Mutating an antibody Fv against ribosomal protein bS6

The target is small ribosomal subunit protein bS6 from Bacteria candidate phyla: MKYEIMAIYKNDLGEEGAANLSKKMQEIITSLGAKVVETNFWGRRKFAYEINHSTEGFYDVISIECESSIVAKLRVKLNLLSGLVRYLITAQK

The starting Fv, with heavy (HC) and light (LC) chains each numbered sequentially: VH: EVQLVESGGGLVQPGGSLRLSCAASGFTFDDYIMHWVRQAPGKGLEWVAYINPEEGSTDYADSVKGRFTISADTSKNTAYLQMNSLRAEDTAVYYCSRIALEAIFGPGFDYWGQGTLVTVSS VL: DIQMTQSPSSLSASVGDRVTITCRASQAILKFLAWYQQKPGKAPKLLIYAIDYLESGVPSRFSGSGSGTDFTLTISSLQPEDFATYYCQSHFSGNTFGQGTKVEIK

Backbone model:
Amino acid sequence: MKYEIMAIYKNDLGEEGAANLSKKMQEIITSLGAKVVETNFWGRRKFAYEINHSTEGFYDVISIECESSIVAKLRVKLNLLSGLVRYLITAQK
Amino acid sequence: EVQLVESGGGLVQPGGSLRLSCAASGFTFDDYIMHWVRQAPGKGLEWVAYINPEEGSTDYADSVKGRFTISADTSKNTAYLQMNSLRAEDTAVYYCSRIALEAIFGPGFDYWGQGTLVTVSS
Amino acid sequence: DIQMTQSPSSLSASVGDRVTITCRASQAILKFLAWYQQKPGKAPKLLIYAIDYLESGVPSRFSGSGSGTDFTLTISSLQPEDFATYYCQSHFSGNTFGQGTKVEIK
């Protein structure tokens, strides 16, 4: 089943730090048995309002393929990931 | 129950000033970004301003920058909109609303007050 | 800033009709798209957020879809209480509403 992960990384990571966290995100995904189908690193963008003491952050979109049972395990890992400000996992049809 | 109650609207002459209040209850005020959104008679919705009450950060629509100031008093769970140098095009119903800090991907404006009418006319 | 363009500006429909309203963003907005319903003299009410998430208490006849710059609100079987004005809204990089779509009884 296909899922999309939208992620926001901390602004103070900088471009290189955010790219490294994106790679770490992908490693976590594959370590759980999910397949990374596509990535789209949007880079730094202005927020609609201040979040975590910043008005900007790095947006990343990762498309994955996995069993639905893996999504819960992924949420557990992502909730503990330093530098990840917010994320949203949605099922794709 | 979440409630947002706007007050302070009224009739004012061009160039005048008005201060709107948005009294909030039923939720942890500091967990939300407070917003003002306005609607001119017969027109659509226009975002005006936000404040993060915890950090004090603000932003404004270009149409009101330099004339309007949003503020908050967390001890009173209240957001304010100070409107200076009012113009006829500022005539609108002014709504306050909220967006959860934790939910950047979550709900947009999930609760709205009933609005307060500001009329700017000679 | 991002511009949101709704189509149509108004429509007339009968109870039981399937109604489709579109919203186009001037640039991609990821999933930062919400839909609101507003009845005359009332505050807007959130219907849908993150493109296709139904707000609590909103009837299942409402649905959202889309991606990138093109988004759709669908009412599968229009009810009498659905005659209202509908707004899309982006909160990607700013807060912008579409101009509204008025749904009227035919």

Nothing here is measured in the lab: the structures are predictions, and each effect is judged from the computed interface.

Round 1. LC H91→Q/S93→E changes CDR-L3, where H91 grazes target A48 and S93 hydrogen-bonds to the backbone of target K46. The pair is predicted to be beneficial, and the mutant becomes the reference. E93 lies against target R45 and forms a salt bridge with it, while Q91 brushes target A48 and Y49. The charge pair is the likeliest explanation, though Q91 and some shifted HC contacts may contribute.

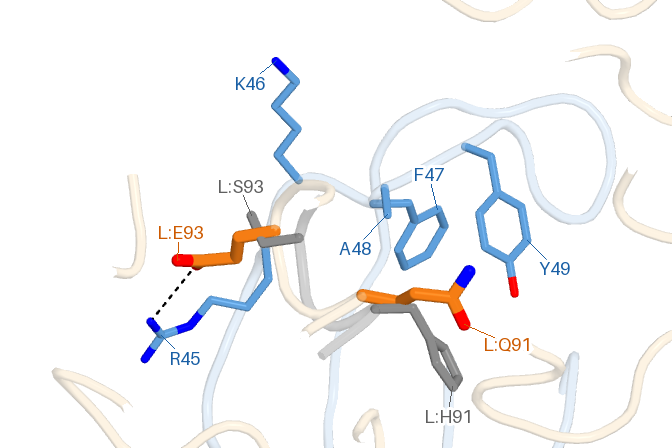
LC S93→E/H91→Q near target R45, K46, A48 and Y49, with old side chains gray, new ones orange and target residues blue. Throughout, dashed lines are the polar contacts of just the one model drawn; some don't hold up in repeat predictions, and the text doesn't count them.

Round 2. HC L101→A/P107→E alters CDR-H3. L101 hydrogen-bonds to target R86 through its backbone, and P107 just reaches target Y49. The prediction is deleterious, so the reference stays. A101 keeps the backbone bond and HC E102 gains a salt bridge to target R86, but E107 finds no steady partner and a few contacts elsewhere disappear. Removing the proline may loosen the loop, although the alanine could share the blame.

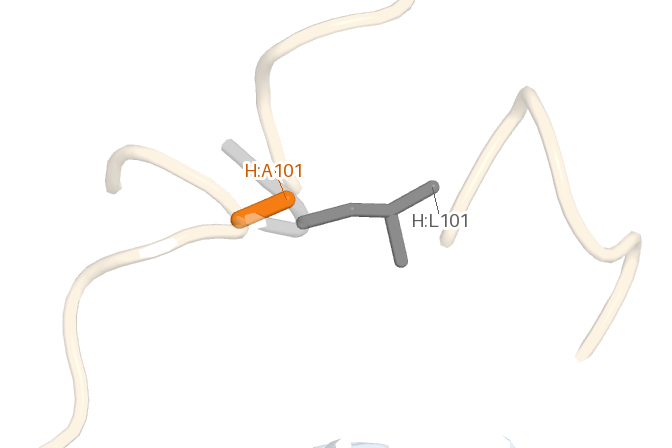
HC L101→A, with no target residue near enough to be drawn.

Round 3. HC Y50→W/L101→H replaces a CDR-H2 tyrosine resting on target A48 and Y49, along with the leucine whose backbone meets target R86. Together they are predicted to be neutral and are not kept. W50 spreads over target Y49, E50 and T55 and hydrogen-bonds to the A48 backbone, while H101 retains the bond to R86. A larger aromatic apparently fits here, but the wider footprint brings no net gain.

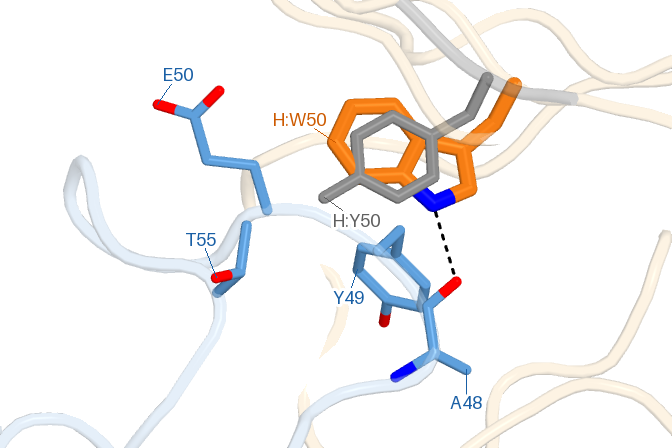
HC Y50→W beside target A48, Y49, E50 and T55.

Round 4. In HC Y50→F/E55→A/D59→T/F105→T, the first three sites belong to CDR-H2. Y50 contacts target A48 and Y49, E55 bonds to target H53 near the like-charged E50, and D59 pairs with target K46. F105, in CDR-H3, covers target M6, I8 and R86 through L88. This set is predicted to be severely harmful and is dropped. The complex can no longer be placed reliably. Losing both a salt bridge and a large hydrophobic side chain is a plausible cause.

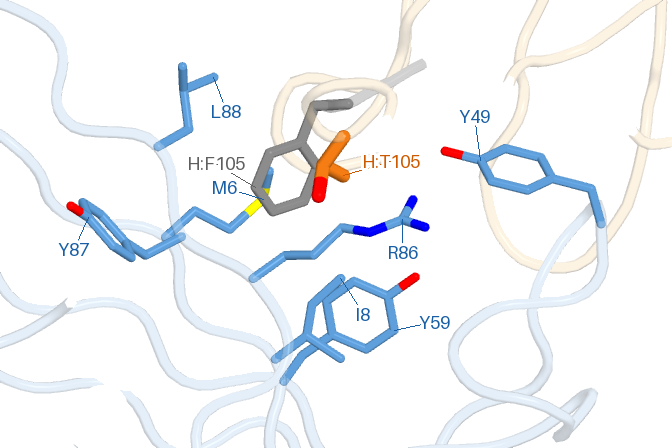
HC F105→T with target M6, I8, Y49, Y59, R86, Y87 and L88.

Round 5. HC L101→K, on its own, changes a residue that engages target R86 only through the main chain. It is predicted to be harmless but no better, and the reference stands. Lysine makes the same bond, which suggests that a long side chain here can vary in chemistry with little consequence.

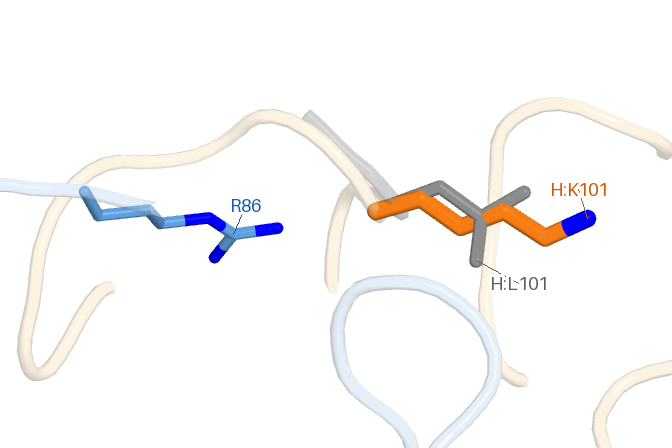
HC L101→K next to target R86.

Round 6. HC L101→G with LC Q91→N removes the side chain at that backbone contact and shortens the glutamine skimming target A48 and Y49. The combination is predicted to be deleterious and is set aside. G101 still bonds to target R86, while N91 reaches only A48. Such small contact changes explain little; glycine may make CDR-H3 too flexible, or the shorter amide may fit less well.

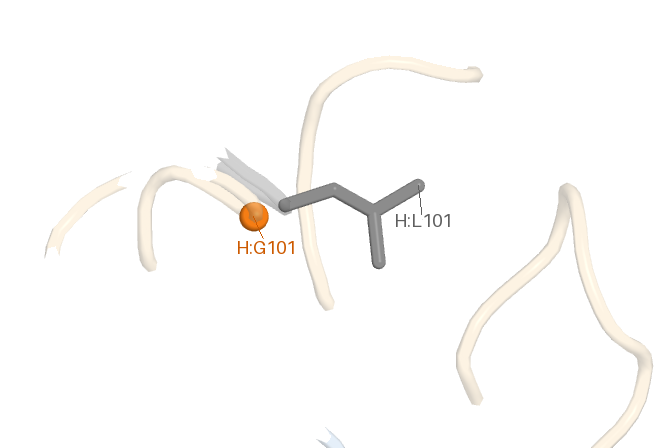
HC L101→G, with no target residue within drawing range.

Round 7. HC E55→T is paired with LC K31→R. E55 contacts target H53 but sits close to target E50, and K31, in CDR-L1, lies over target M6, L88 and T90. These mutations are predicted to be helpful, giving a new reference. T55 now touches and hydrogen-bonds to target E50, and R31 keeps contact with M6 and T90. Trading a repulsive carboxylate for a hydroxyl is an attractive explanation, though the arginine's share is unknown.

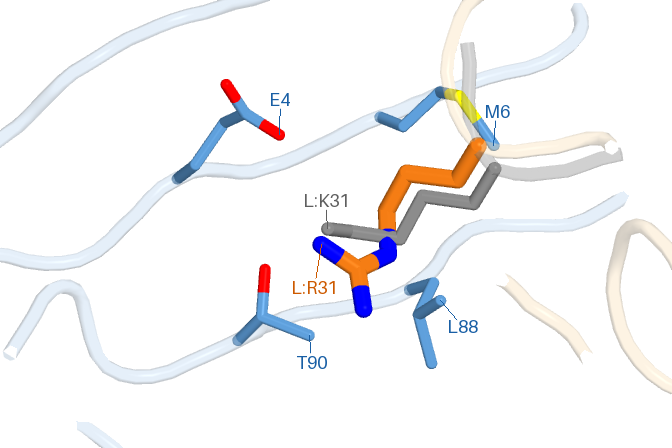
LC K31→R among target E4, M6, L88 and T90.

Round 8. HC F105→M changes the CDR-H3 side chain that covers target M6, A7, I8, R86, Y87 and L88, all in strands. This single mutation is predicted to be beneficial and joins the reference. Methionine occupies nearly the same patch, and HC Y50 gains contact with target E50. The contacts alone hardly explain the gain, but a flexible hydrophobic chain may follow this surface better than a rigid ring.

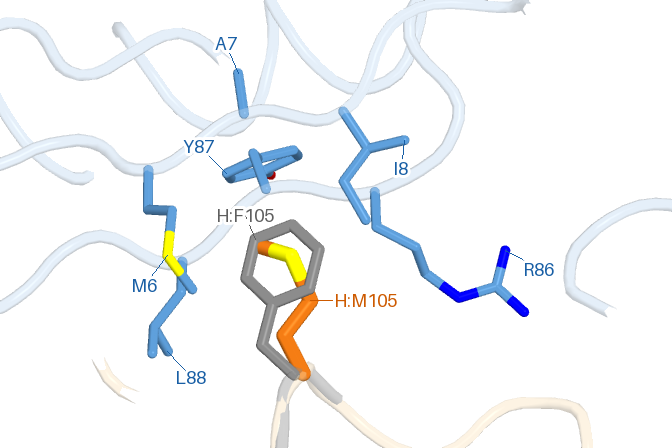
HC F105→M against target M6, A7, I8, R86, Y87 and L88.

Round 9. HC I104→T comes with LC L30→P/R31→K/E93→P. I104 only grazes target L88, but L30 sits against target M6, W42 and Y59, R31 against M6 and T90, and E93 pairs with R45. The predicted effect is strongly deleterious, and all are discarded. No dependable binding mode emerges. Lysine at 31 was accommodated earlier, so suspicion falls more on the prolines, which constrain their loops while removing a hydrophobic contact and a salt bridge.

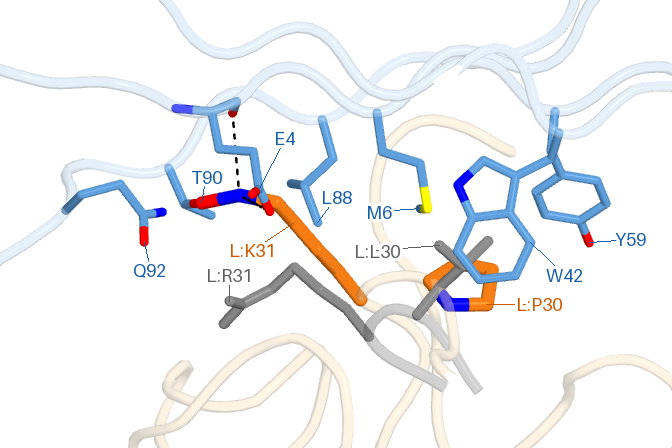
LC R31→K/L30→P near target E4, M6, W42, Y59, L88 and T90.

Round 10. HC Y50→K/S57→N/I99→W/P107→S surrounds the target loop carrying Y49 and E50. HC Y50 contacts both residues, S57 touches E50, I99 leans on Y49, and P107 brushes it. The set is predicted to be very harmful, leaving the reference unchanged. The modelled docking becomes uncertain, so no new contacts can be read. Removing one aromatic and inserting another may wreck the fit around target Y49, but no single mutation can be blamed.

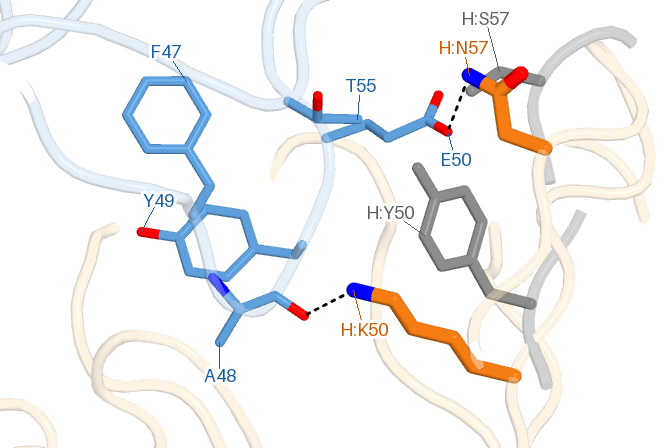
HC Y50→K/S57→N beside target F47, A48, Y49, E50 and T55.

Round 11. HC M105→W and LC Q91→W replace the methionine spanning target M6, I8 and R86 through L88, and the glutamine at the edge of target A48 and Y49. The two tryptophans are predicted to be deleterious and are not adopted. W91 makes fuller contact with A48 and Y49, but W105 holds only L88. The indole is probably too bulky to settle where methionine and phenylalanine do.

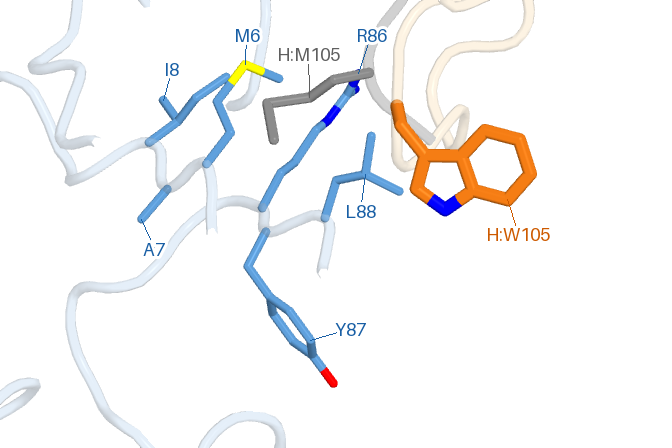
HC M105→W with target M6, A7, I8, R86, Y87 and L88.

Round 12. HC I33→W with LC N95→M changes a CDR-H1 residue lying against target Y49 and a CDR-L3 residue that skims target A48. A large harmful effect is predicted, and the reference holds. Both new side chains touch more of the target: W33 reaches Y49, E50 and I51, and M95 reaches A48 and Y49. However, HC H35 loses contact with Y49, and HC T55 and S57 stop nestling against E50. The added bulk seems to displace neighbours that already fit.

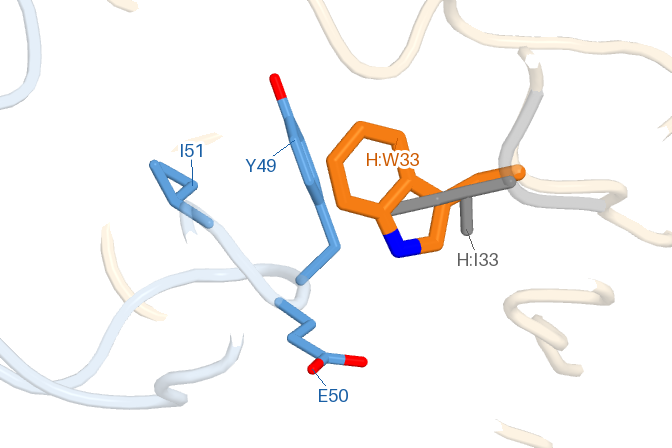
HC I33→W beside target Y49, E50 and I51.

Round 13. HC I99→Y swaps the isoleucine at the base of CDR-H3, which contacts target Y49. Alone, it is predicted to be deleterious, so isoleucine stays. The tyrosine still meets target Y49, but HC H35 loses that contact and HC Y50 loses some of its contact with target E50. Again, the space around Y49 looks too tight for an extra ring.

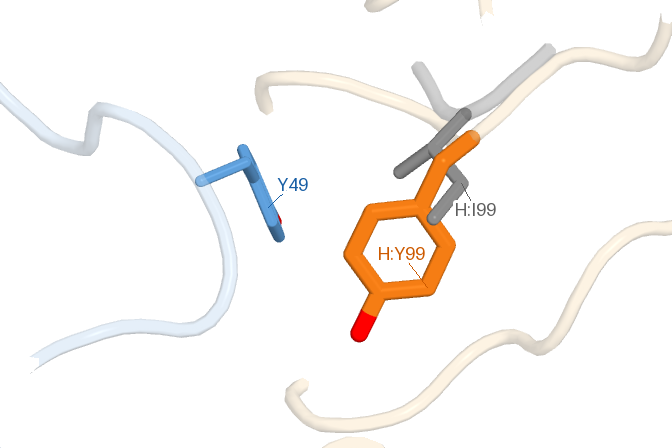
HC I99→Y next to target Y49.

Round 14. LC L30→F replaces the CDR-L1 leucine set among target M6, W42 and Y59. The mutation is predicted to be strongly harmful and is rejected. F30 keeps target M6 and W42 but trades Y59 for V61, and LC F92 loses its contact with W42. Both side chains are hydrophobic, so the problem is probably size and shape.

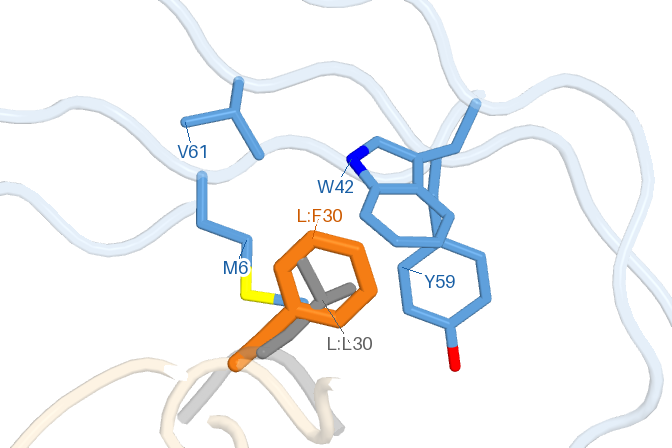
LC L30→F among target M6, W42, Y59 and V61.

Round 15. LC R31→Y/F32→Y continues along CDR-L1, where R31 contacts target M6 and T90 and F32 contacts target M6 and Y59. The pair is predicted to be markedly deleterious and goes no further. Yet Y31 hydrogen-bonds to target E4 and Q92 and touches L88, and Y32 adds a hydrogen bond to Y59. These contacts do not explain the result. Losing a positive charge near target E4, or burying a hydroxyl, may cost more than the new bonds return.

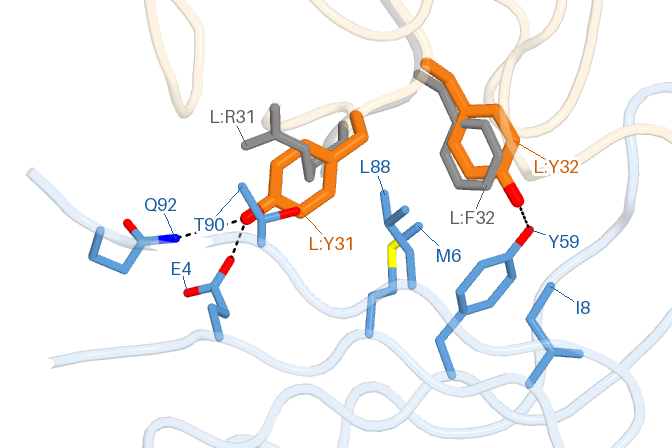
LC R31→Y/F32→Y near target E4, M6, Y59, L88, T90 and Q92.

Round 16. HC L101→K/A103→G is combined with LC F32→L/Y53→K. L101 makes its backbone bond to target R86, which A103 grazes. F32 rests on target M6 and Y59, and Y53, in CDR-L2, skims target L88 through T90. The combination is predicted to be helpful and becomes the reference. L32 keeps both partners, while K101, G103 and K53 make much the same backbone or light contacts as before. New hydrogen bonds link the HC I104 backbone to target R86 and LC R31 to target T90. K101 was neutral alone, so the other three may let the loops settle closer, though their contributions cannot be separated.

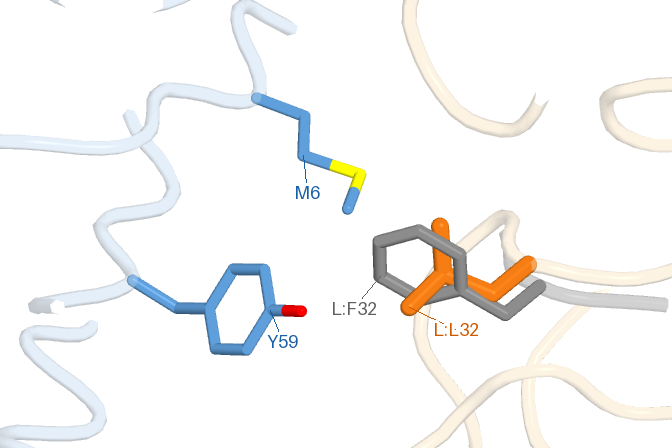
LC F32→L against target M6 and Y59.

Round 17. LC E93→Y replaces the glutamate that lies along target R45 and forms a salt bridge with it. This change is predicted to be highly deleterious, and glutamate is retained. The tyrosine makes only glancing contact with R45. With nothing else mutated, this supports the value of the charge pair, although the ring's bulk may add to the penalty.

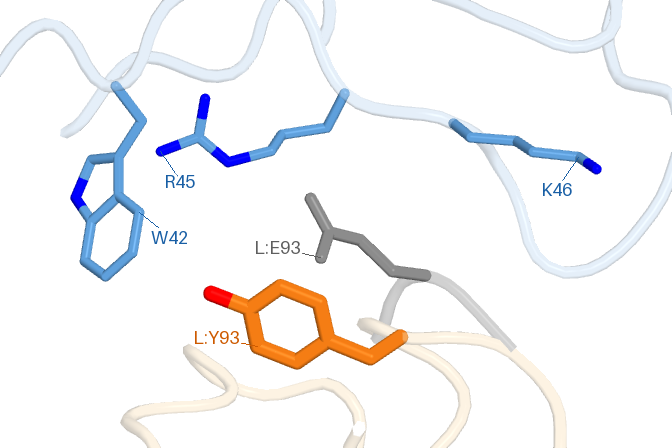
LC E93→Y near target W42, R45 and K46.

Round 18. HC P53→T with LC L30→I alters a CDR-H2 proline that has no steady target contact and the leucine among target M6, W42 and Y59. The prediction is harmful, so the reference remains. I30 keeps the same partners, T53 stays off the target, and LC R31 gains a salt bridge to target E4, but HC M105 loses target L88. Either isoleucine's different branching or the loss of the proline's rigidity could be responsible.

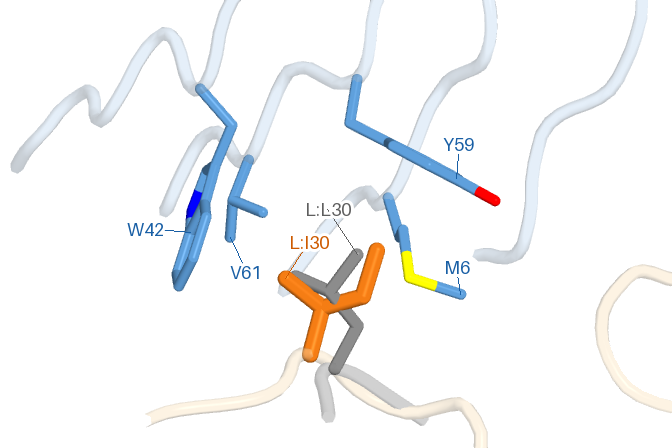
LC L30→I among target M6, W42, Y59 and V61.

The best design is the reference from round 16, with a confidently modelled interface that is predicted to be far better than the starting one. It carries HC E55→T/L101→K/A103→G/F105→M and LC K31→R/F32→L/Y53→K/H91→Q/S93→E.

Its sequence is: VH: EVQLVESGGGLVQPGGSLRLSCAASGFTFDDYIMHWVRQAPGKGLEWVAYINPETGSTDYADSVKGRFTISADTSKNTAYLQMNSLRAEDTAVYYCSRIAKEGIMGPGFDYWGQGTLVTVSS VL: DIQMTQSPSSLSASVGDRVTITCRASQAILRLLAWYQQKPGKAPKLLIYAIDKLESGVPSRFSGSGSGTDFTLTISSLQPEDFATYYCQSQFEGNTFGQGTKVEIK

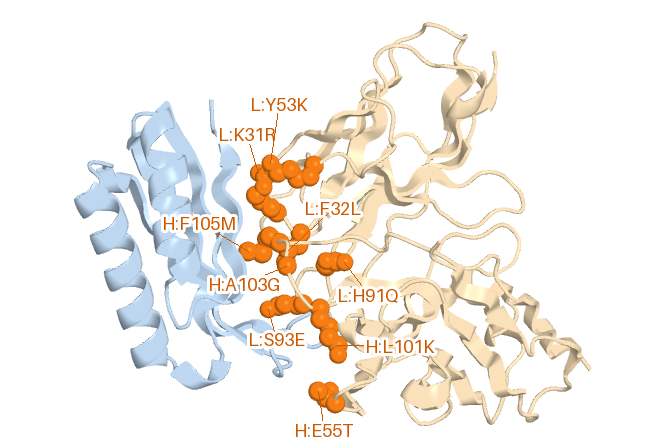
The final complex, with the target pale blue, the binder pale orange and the side chains that differ from the start as orange spheres.

On the target's strands, the predictions favor moderately sized hydrophobic side chains. Methionine at HC 105 suits the patch of target M6, I8 and R86 through L88, and leucine at LC 30 suits M6, W42 and Y59. The best design supports these with LC L32 and F92. CDR-H3 holds target R86 through its backbone, so HC 101 accepts varied long side chains.

Around target Y49, the predictions favor keeping HC I33, H35 and I99, with an aromatic at HC 50. Target E50 is served by neutral polar partners, HC N52, T55 and S57, in preference to a nearby acid. Charges should complement the target: glutamate at LC 93 for R45 has the clearest support, and the best design also retains aspartate at HC 59 for K46 and a basic residue at LC 31 near E4 and T90.

The main things to avoid are aromatics at LC 30, LC 93 and HC 99. Tryptophan at HC 33 or 105, tyrosines at LC 31 and 32, and adding or removing loop prolines also look risky, though each was tried only alongside another change. Against this target, the predictions reward fit and matched charge more than extra contacts.